Biochemist: What surface of the target does this nanobody cover?

Structural biologist: A mostly helical patch, with adjoining loops, on the curli production assembly/transport component CsgG from Dinghuibacter. All structures and effects on binding here are computed, not measured.

Biochemist: The target sequence is MNKPILFICLLSLSVTALRAQTGAPPAQTLKGFFANEAAKTVWLGLDFSQTRWINDPASTPQAMANNVFPALNNLIVKEVKRYNVGEAFHHVNMDHDFTGVEENYGKLAVDSLHSTNSDDATRLKEADIRRIVSGLNMGNRTGYGVLLVVEGLDKTGKRVTTWATIVDMGTRTVLFTRRVEGKVGEAFGERNYWAAGIRNILDGIKDRFYKEWKKKYS

The starting nanobody is QVQLQESGGGLVQAGGSLRLSCAASGRTFILPSTGWFRQAPGKEREFVAAVRLFDGSTYYADSVKGRFTISRDNAKNTVFLQMNSLKPEDTAVYYCAGFRKARTTFRPEDADYWGKGTQVTVSS

The predicted pose of the binder on its target:
């Protein structure tokens, strides 16, 4: 009768060993992410499935959804020097795969996208991020993934709010998630306006938040 | 409730060019992939080209690679198929197709939305 207790007590080690024994990939840890900055990671993209676009009369929900949001994801891979996710998370060995966020994009409720409530810029909780990640199509990928869940595009608050999120792709679990916001600046056009917020988020992670997170959670 | 509308078909001599357009509209018309299929008389509908929404990746059937170019105009929410060096065997009805799931392989049965089609005829 000691087998169940032994399996429970060794569950963290036994889960890793059981996965290797059954062909399942090893589980990833947040401490492992910070300990191995050379590890290959995947940029999973900007997830807009729960986004609110707040108090912006300059466009339409359809134009944002059909043009601006896709263009923001495209911009990050086309202008990688300016929007360098690998540098932001101190993991420069980074590829991308937008399959999951592209599929989640089909779930965006365009009729509910535009909001007149500034509180919508901070409406999501960690549980919402876990739900988004658990439903994200990552195919057969294993290892670390990184995404930004876009929470609010707030014209009156002059900010973008996102959840910077590190995942174990093999288990579809959130290893780490935190709200990070970026000020929007003067820019011409909707794409560039919101892209300034995304760049400021990435710069904030690169220059400050990553080191704070590593210190706290290593 | 996605509506796809093709345009740009017609009659052209071999070696010529045509540009097809597919405009998407509707309240929930967010499509991770949009592409083109074609169907000649007596044949099955076959894949021609597709483009992914977020990273702009493109996919082509071997029979059209190097001659056809697919692109997307985000400002107009329109997908284009530039067809150069046209051959008589390119004669078909060309259909715009939309996919709610992200794809790297494209079969007719996987498409969620279809346009009405536009005729392309390439004369010798």
């Amino acid at each position: 009768m000691n087998k169940p207790i032994l399996f429970i007590c060794l569950l963290s080690l036994s889960v890793t060993a059981l996965r290797a024994q059954t062909g399942a990939p090893p589980a990833q840890t947040l401490k492992g992410f910070f300990a191995n900055e050379a590890a290959k990671t995947v940029w999973l993209g900007l997830d807009f499935s729960q986004t609110r676009w707040i108090n912006d009369p300059a466009s339409t929900p359809q134009a944002m959804a059909n043009n601006v949001f896709p263009a923001l994801n495209n911009l990050i891979v086309k202008e990688v020097k300016r929007y360098n996710v690998g540098e932001a998370f101190h993991h420069v060995n980074m590829d991308h795969d937008f399959t999951g966020v592209e599929e989640n994009y089909g779930k965006l409720a365009v009729d509910s996208l535009h909001s007149t409530n500034s509180d919508d810029a901070t409406r999501l909780k960690e549980a919402d991020i876990r739900r988004i990640v658990s439903g994200l199509n990552m195919g057969n990928r294993t290892g670390y993934g990184v995404l930004l869940v876009v929470e609010g595009l707030d014209k009156t608050g002059k900010r973008v709010t996102t959840w910077a999120t590190i995942v174990d792709m093999g288990t579809r679990t959130v290893l780490f998630t935190r709200r990070v916001e970026g000020k929007v600046g003067e820019a011409f056009g909707e794409r560039n306006y919101w892209a300034a917020g995304i760049r400021n988020i990435l710069d904030g992670i690169k220059d400050r938040f990553y080191k704070e997170w590593k210190k706290k959670y290593s | 409730q996605v509506q796809l509308q093709e345009s740009g078909g017609g009659l052209v001599q071999a070696g010529g060019s045509l540009r097809l357009s597919c405009a998407a509209s509707g309240r929930t018309f967010i499509l991770p992939s949009t592409g083109w299929f074609r169907q000649a008389p007596g044949k099955e509908r076959e894949f021609v080209a597709a483009v992914r929404l977020f990273d702009g990746s493109t996919y082509y059937a071997d029979s059209v690679k190097g001659r056809f170019t697919i692109s997307r105009d985000n400002a107009k929410n329109t997908v284009f198929l530039q067809m150069n060096s046209l051959k008589p065997e390119d004669t078909a009805v060309y259909y715009c197709a939309g996919f709610r799931k992200a794809r790297t392989t494209f079969r007719p049965e996987d498409a969620d939305y279809w346009g009405k089609g536009t005729q392309v005829t390439v004369s010798s």

Numbering runs sequentially along each chain, without an antibody scheme. What happens when the binder takes p.Arg27Gln and p.Ile30Arg in CDR1, p.Asp55Asn in CDR2 and p.Ala102Arg in CDR3?

Structural biologist: This variant scores below the start, which remains the working design. Neither can be placed reliably on the target, so contacts cannot explain the difference.

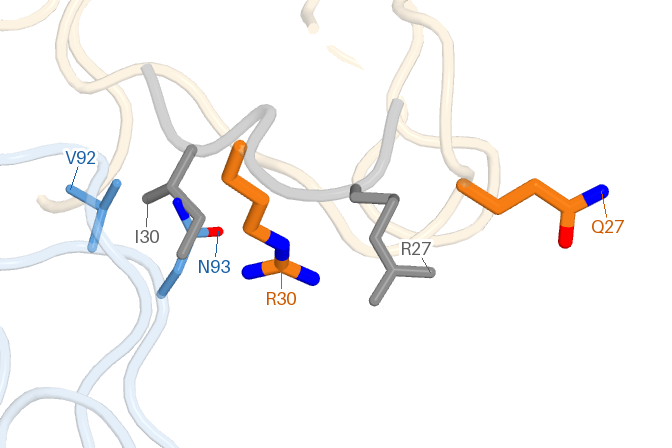
The replacements p.Ile30Arg and p.Arg27Gln near target Val92 and Asn93, with the old binder laid onto the new pose, old side chains gray, new ones orange and target residues blue. These views use one predicted model apiece and draw its polar contacts as dashes; the description keeps to bonds found in a majority of the models.

Biochemist: What about p.Ile30Leu, p.Gly56Ile and p.Ala102Ser, one in each CDR?

Structural biologist: Together they are predicted to improve binding greatly, giving a new working design. The binder now has a well-defined position. Its Leu30 rests against target Asn66 and Tyr105, and its Ile56 against target Asn74, Val77 and Lys78. Its Ser102 touches target Thr99, hydrogen-bonds to Glu102 and makes a backbone hydrogen bond with Glu103. Isoleucine offers packing surface that glycine lacks, and serine adds a hydroxyl suited to a carboxylate, but no replacement can be credited alone.

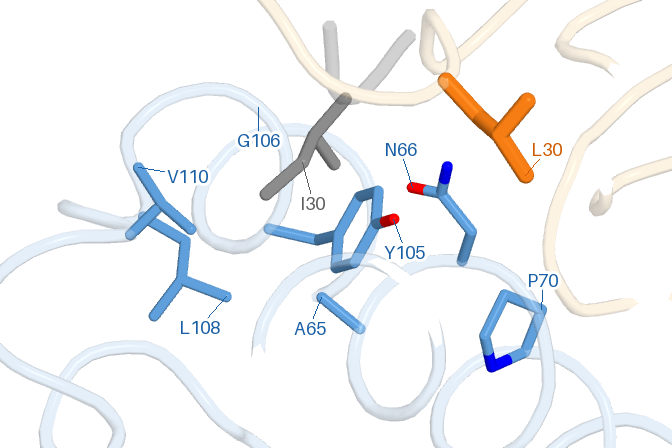
The replacement p.Ile30Leu among target Ala65, Asn66, Tyr105, Leu108 and Val110.

Biochemist: And p.Lys101Phe in CDR3?

Structural biologist: That is expected to be a far weaker binder, so lysine stays. Binder Lys101 lies against target Glu103, whereas the variant has no dependable placement. An aromatic ring is probably a poor substitute for a positive charge beside that acid.

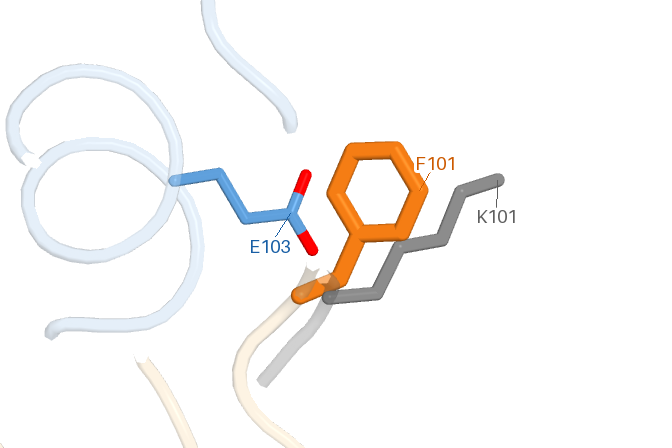
The replacement p.Lys101Phe beside target Glu103, overlaid on the earlier pose.

Biochemist: How does p.Leu31Ile in CDR1 fare?

Structural biologist: It scores about level with the working design and is not kept. Binder Leu31 has no lasting target contact, and isoleucine only grazes target Tyr105. Binder Leu30 gains target Ala65, Leu108 and Val110, while binder Phe29 loses Ala65, Tyr105 and Leu108, so the shifts may cancel.

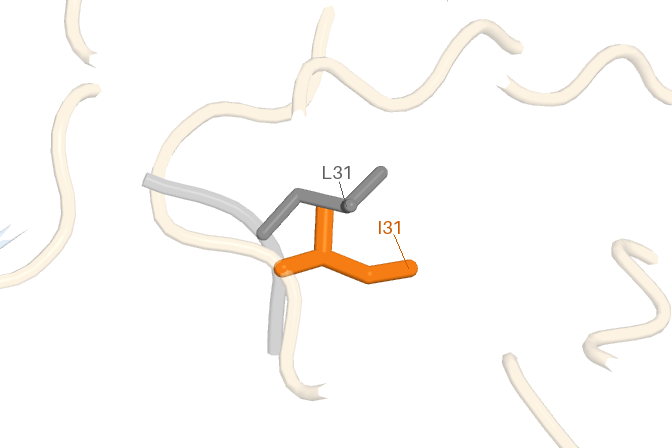
The replacement p.Leu31Ile, with no target residue near enough to draw.

Biochemist: Suppose p.Ile56Gly in CDR2 accompanies p.Lys101Phe, p.Ser102Phe and p.Asp110Ser in CDR3.

Structural biologist: The set is predicted to destabilize the complex severely and is dropped. No reliable arrangement emerges. The binder gives up the Ile56 side chain that meets target Asn74, Val77 and Lys78, the lysine beside target Glu103 and the hydroxyl bonded to target Glu102; its Asp110 has no regular partner to lose. Since p.Lys101Phe is very damaging alone, the cost of the others is unclear.

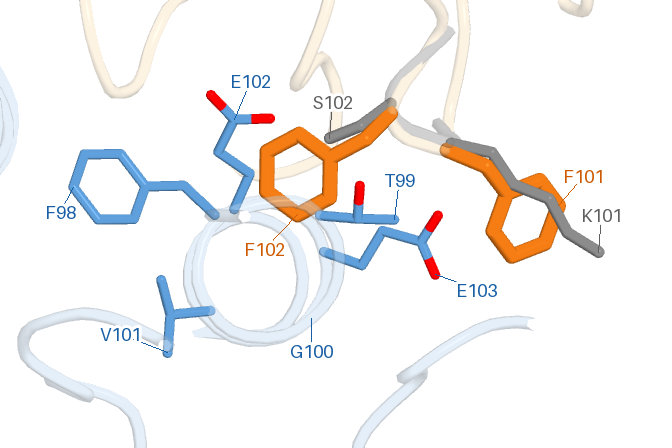
The replacements p.Ser102Phe and p.Lys101Phe near target Thr99, Glu102 and Glu103, overlaid on the earlier pose.

Biochemist: What of p.Leu30Ile in CDR1, p.Leu53Ile and p.Ile56Leu in CDR2, and p.Arg103Tyr in CDR3?

Structural biologist: This variant is predicted to bind more tightly and becomes the working design. Binder Ile30 adds target Ala65 to Asn66 and Tyr105. Binder Ile53 keeps target Pro70 and a backbone hydrogen bond with Asn74 but loses Tyr105, and binder Leu56 retains only target Asn74. Binder position 103 has no steady contact either way.

Elsewhere, binder Pro32 reaches target Gly106, framework Arg72 hydrogen-bonds to the backbone of target Asn66, and framework Asn74 meets target Asn67, while binder Phe29 leaves target Ala65, Tyr105 and Val110. The benefit may come from an overall resettling, and cannot be assigned to one replacement.

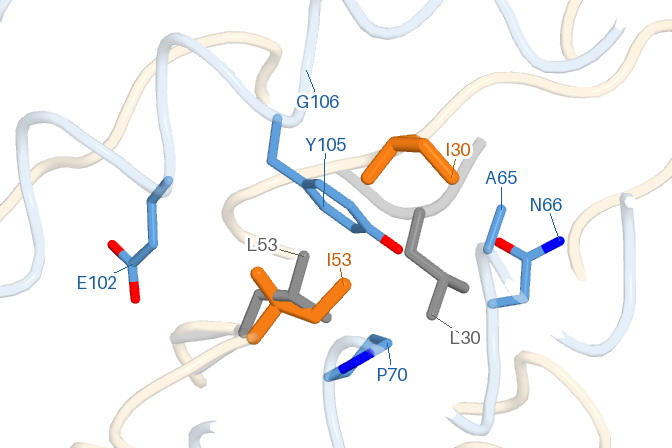
The replacements p.Leu30Ile and p.Leu53Ile with target Ala65, Asn66, Pro70 and Tyr105.

Biochemist: What does p.Asp55Asn in CDR2 do alone?

Structural biologist: It is predicted to impair binding, so aspartate stays. Both side chains lie against target Phe98, and removing a negative charge near target Glu102 might seem helpful. However, target Asn74 loses its hydrogen bonds with binder Asn74 and the backbone of binder Ile53 and Phe54. That plausibly outweighs both the charge relief and a new contact between Ile53 and target Tyr105.

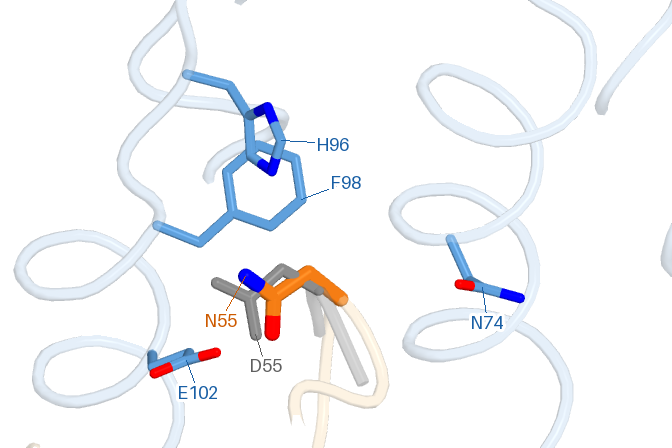
The replacement p.Asp55Asn with target Asn74, His96, Phe98 and Glu102.

Biochemist: And p.Thr28Ser, p.Phe54Tyr and p.Lys101Arg, one per CDR?

Structural biologist: The variant scores below the working design and is set aside. Binder Thr28 only brushes target Gln62 and Val110, whereas serine hydrogen-bonds to target Asp111 and makes a backbone bond with Gln62. Binder Tyr54 keeps phenylalanine's contacts with target Pro70, Asn73, Phe98, Val101, Glu102 and Tyr105, and binder Arg101, like lysine, hardly reaches target Glu103. Other contacts come and go without clearly explaining the result. A hydroxyl may be costly in the largely nonpolar pocket around Tyr54, but that replacement is not isolated.

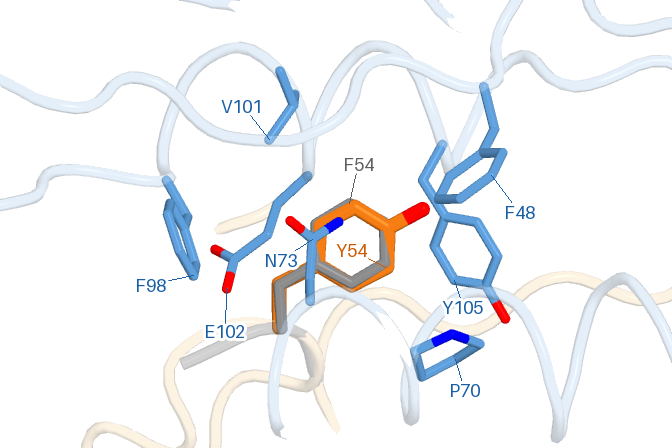
The replacement p.Phe54Tyr among target Phe48, Pro70, Phe98, Val101 and Tyr105.

Biochemist: How about p.Ile53Leu and p.Phe54Leu with p.Lys101Arg?

Structural biologist: That variant is predicted to bind far more weakly, and the working design stands. It has no trustworthy position on the target. Leucine at binder position 53 is compatible with earlier complexes, as is arginine at 101, so suspicion falls on losing the Phe54 ring, whose pocket leucine may underfill.

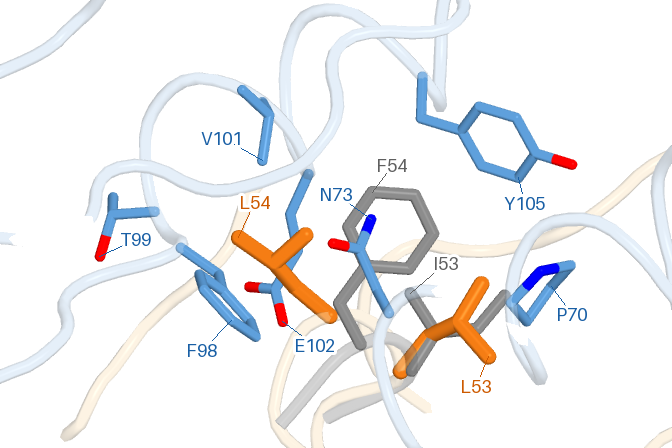
The replacements p.Phe54Leu and p.Ile53Leu near target Pro70, Phe98, Val101 and Tyr105, overlaid on the earlier pose.

Biochemist: What does p.Ile30Leu do by itself?

Structural biologist: It is predicted to stabilize the complex and joins the working design. Leucine keeps target Ala65 and Tyr105 and trades polar Asn66 for Leu108 and Val110. Branching farther from the backbone probably suits this hydrophobic patch. Binder Ile53 also gains target Tyr105, binder Phe54 reaches target Phe48, and binder Ala75 forms a backbone hydrogen bond with target Asn67.

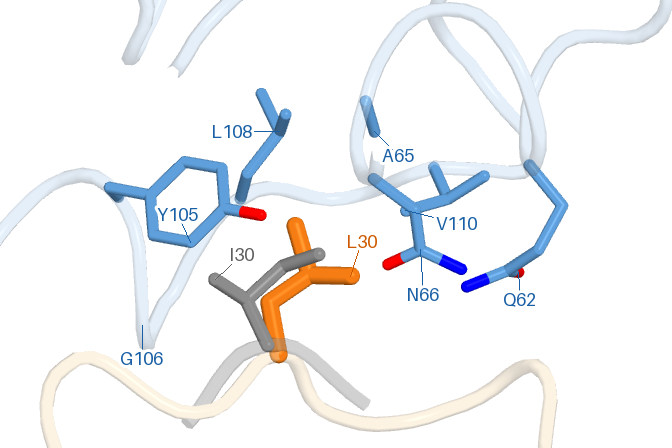
The replacement p.Ile30Leu with target Ala65, Asn66, Tyr105, Leu108 and Val110.

Biochemist: And p.Leu30Arg at the same position?

Structural biologist: It is expected to be a much weaker binder, so leucine remains. The fit against target Ala65, Tyr105, Leu108 and Val110 gives way to an uncertain placement, presumably because a long, charged side chain suits that nonpolar surface poorly.

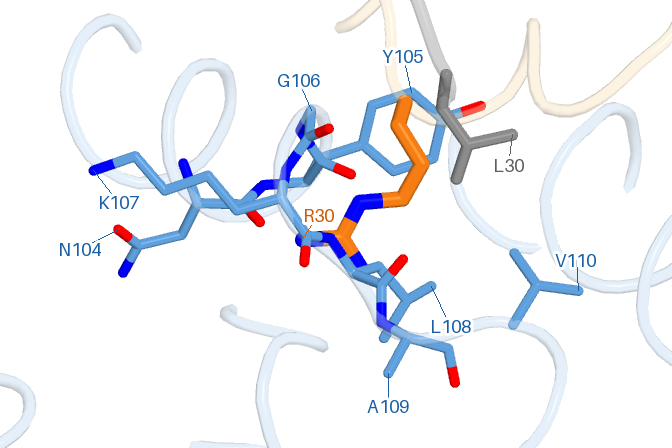
The replacement p.Leu30Arg near target Tyr105, Leu108 and Val110, overlaid on the earlier pose.

Biochemist: What about p.Leu31Glu next door?

Structural biologist: It scores far below the working design and is discarded. Binder Leu31 merely skims target Tyr105, so direct contacts do not explain why the variant has no settled placement. Perhaps leucine supports the shape of CDR1, or added negative charge is unwelcome near an acidic surface.

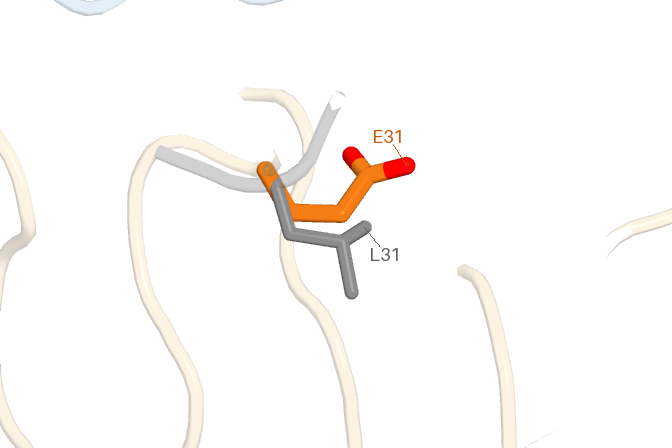
The replacement p.Leu31Glu overlaid on the earlier pose, with no target residue near enough to draw.

Biochemist: Take p.Leu30Tyr and p.Pro32Glu in CDR1, with p.Phe54Trp and p.Ser102Gly.

Structural biologist: They are predicted to impair binding heavily, and none is kept. No convincing complex emerges. Larger rings may crowd the sites of binder Leu30 and Phe54. Glutamate brings negative charge where binder Pro32 meets target Glu102 and Gly106, and glycine removes the hydroxyl bonded to that same Glu102. Any of these could contribute.

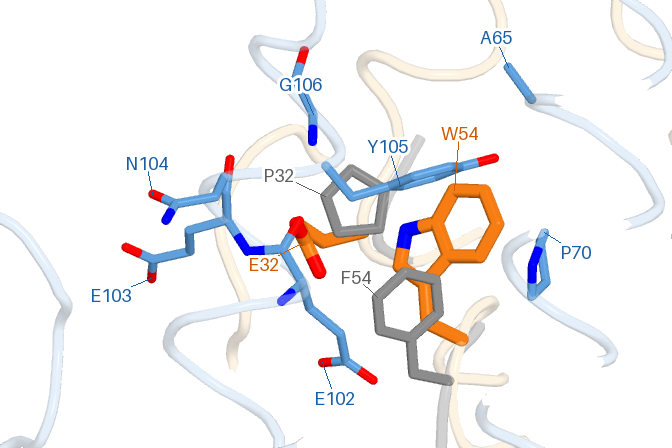
The replacements p.Phe54Trp and p.Pro32Glu near target Pro70, Glu102, Tyr105 and Gly106, overlaid on the earlier pose.

Biochemist: How does p.Phe106Tyr in CDR3 fare?

Structural biologist: This variant is predicted to bind more tightly and becomes the working design. Neither ring contacts the target consistently. Binder Lys101 gains a salt bridge with target Glu103, while binder Ser102 loses contact with target Thr99. The effect seems indirect, perhaps through the positioning of CDR3.

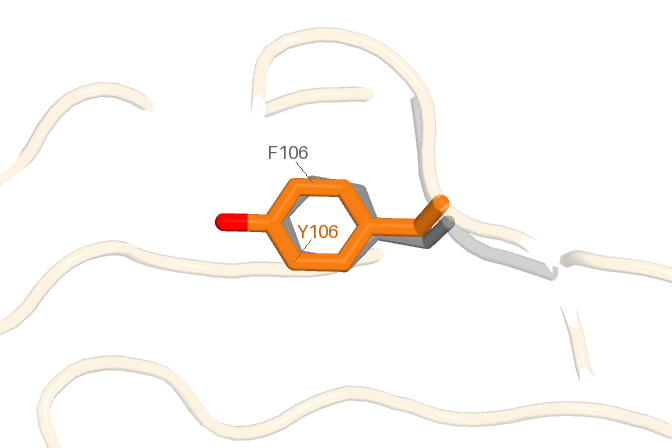
The replacement p.Phe106Tyr, with no target residue near enough to draw.

Biochemist: Which design is best overall?

Structural biologist: That one, which scores far above the start and differs from it by p.Ile30Leu, p.Leu53Ile, p.Gly56Leu, p.Ala102Ser, p.Arg103Tyr and p.Phe106Tyr. Its sequence is QVQLQESGGGLVQAGGSLRLSCAASGRTFLLPSTGWFRQAPGKEREFVAAVRIFDLSTYYADSVKGRFTISRDNAKNTVFLQMNSLKPEDTAVYYCAGFRKSYTTYRPEDADYWGKGTQVTVSS

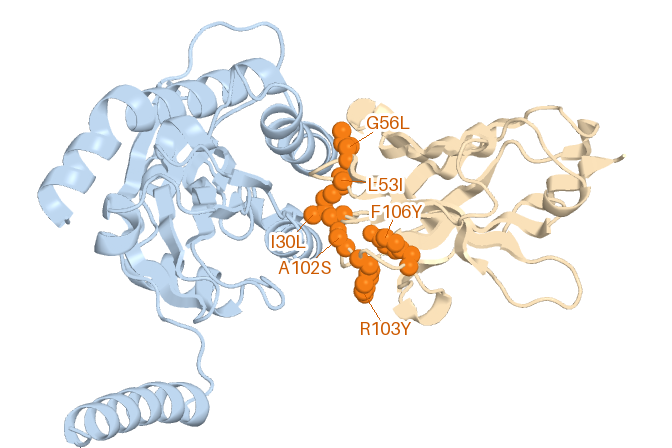
The whole final complex, with the target pale blue, the binder pale orange and side chains that differ from the start as orange spheres.

Biochemist: So what does this target want from a binder?

Structural biologist: The predictions favor a hydrophobic center with polar edges. Binder Phe54 sits among target Phe48, Pro70, Phe98, Val101 and Tyr105, flanked by the binder's aliphatic Ile53 and Leu56. At binder position 30, leucine is preferred to isoleucine against target Ala65, Tyr105, Leu108 and Val110. Target Glu102 and Glu103 take positive or hydrogen-bonding partners: binder Arg52 and Ser102 for the former, Lys101 for the latter. Binder Asp55 and Tyr106 appear to help indirectly, while framework Arg72, Asn74 and Asn77 engage target asparagines.

The predictions disfavor arginine at binder position 30, glutamate at 31, asparagine at 55 and phenylalanine at 101. Replacing Phe54 also looks risky, though that evidence comes only from combined replacements.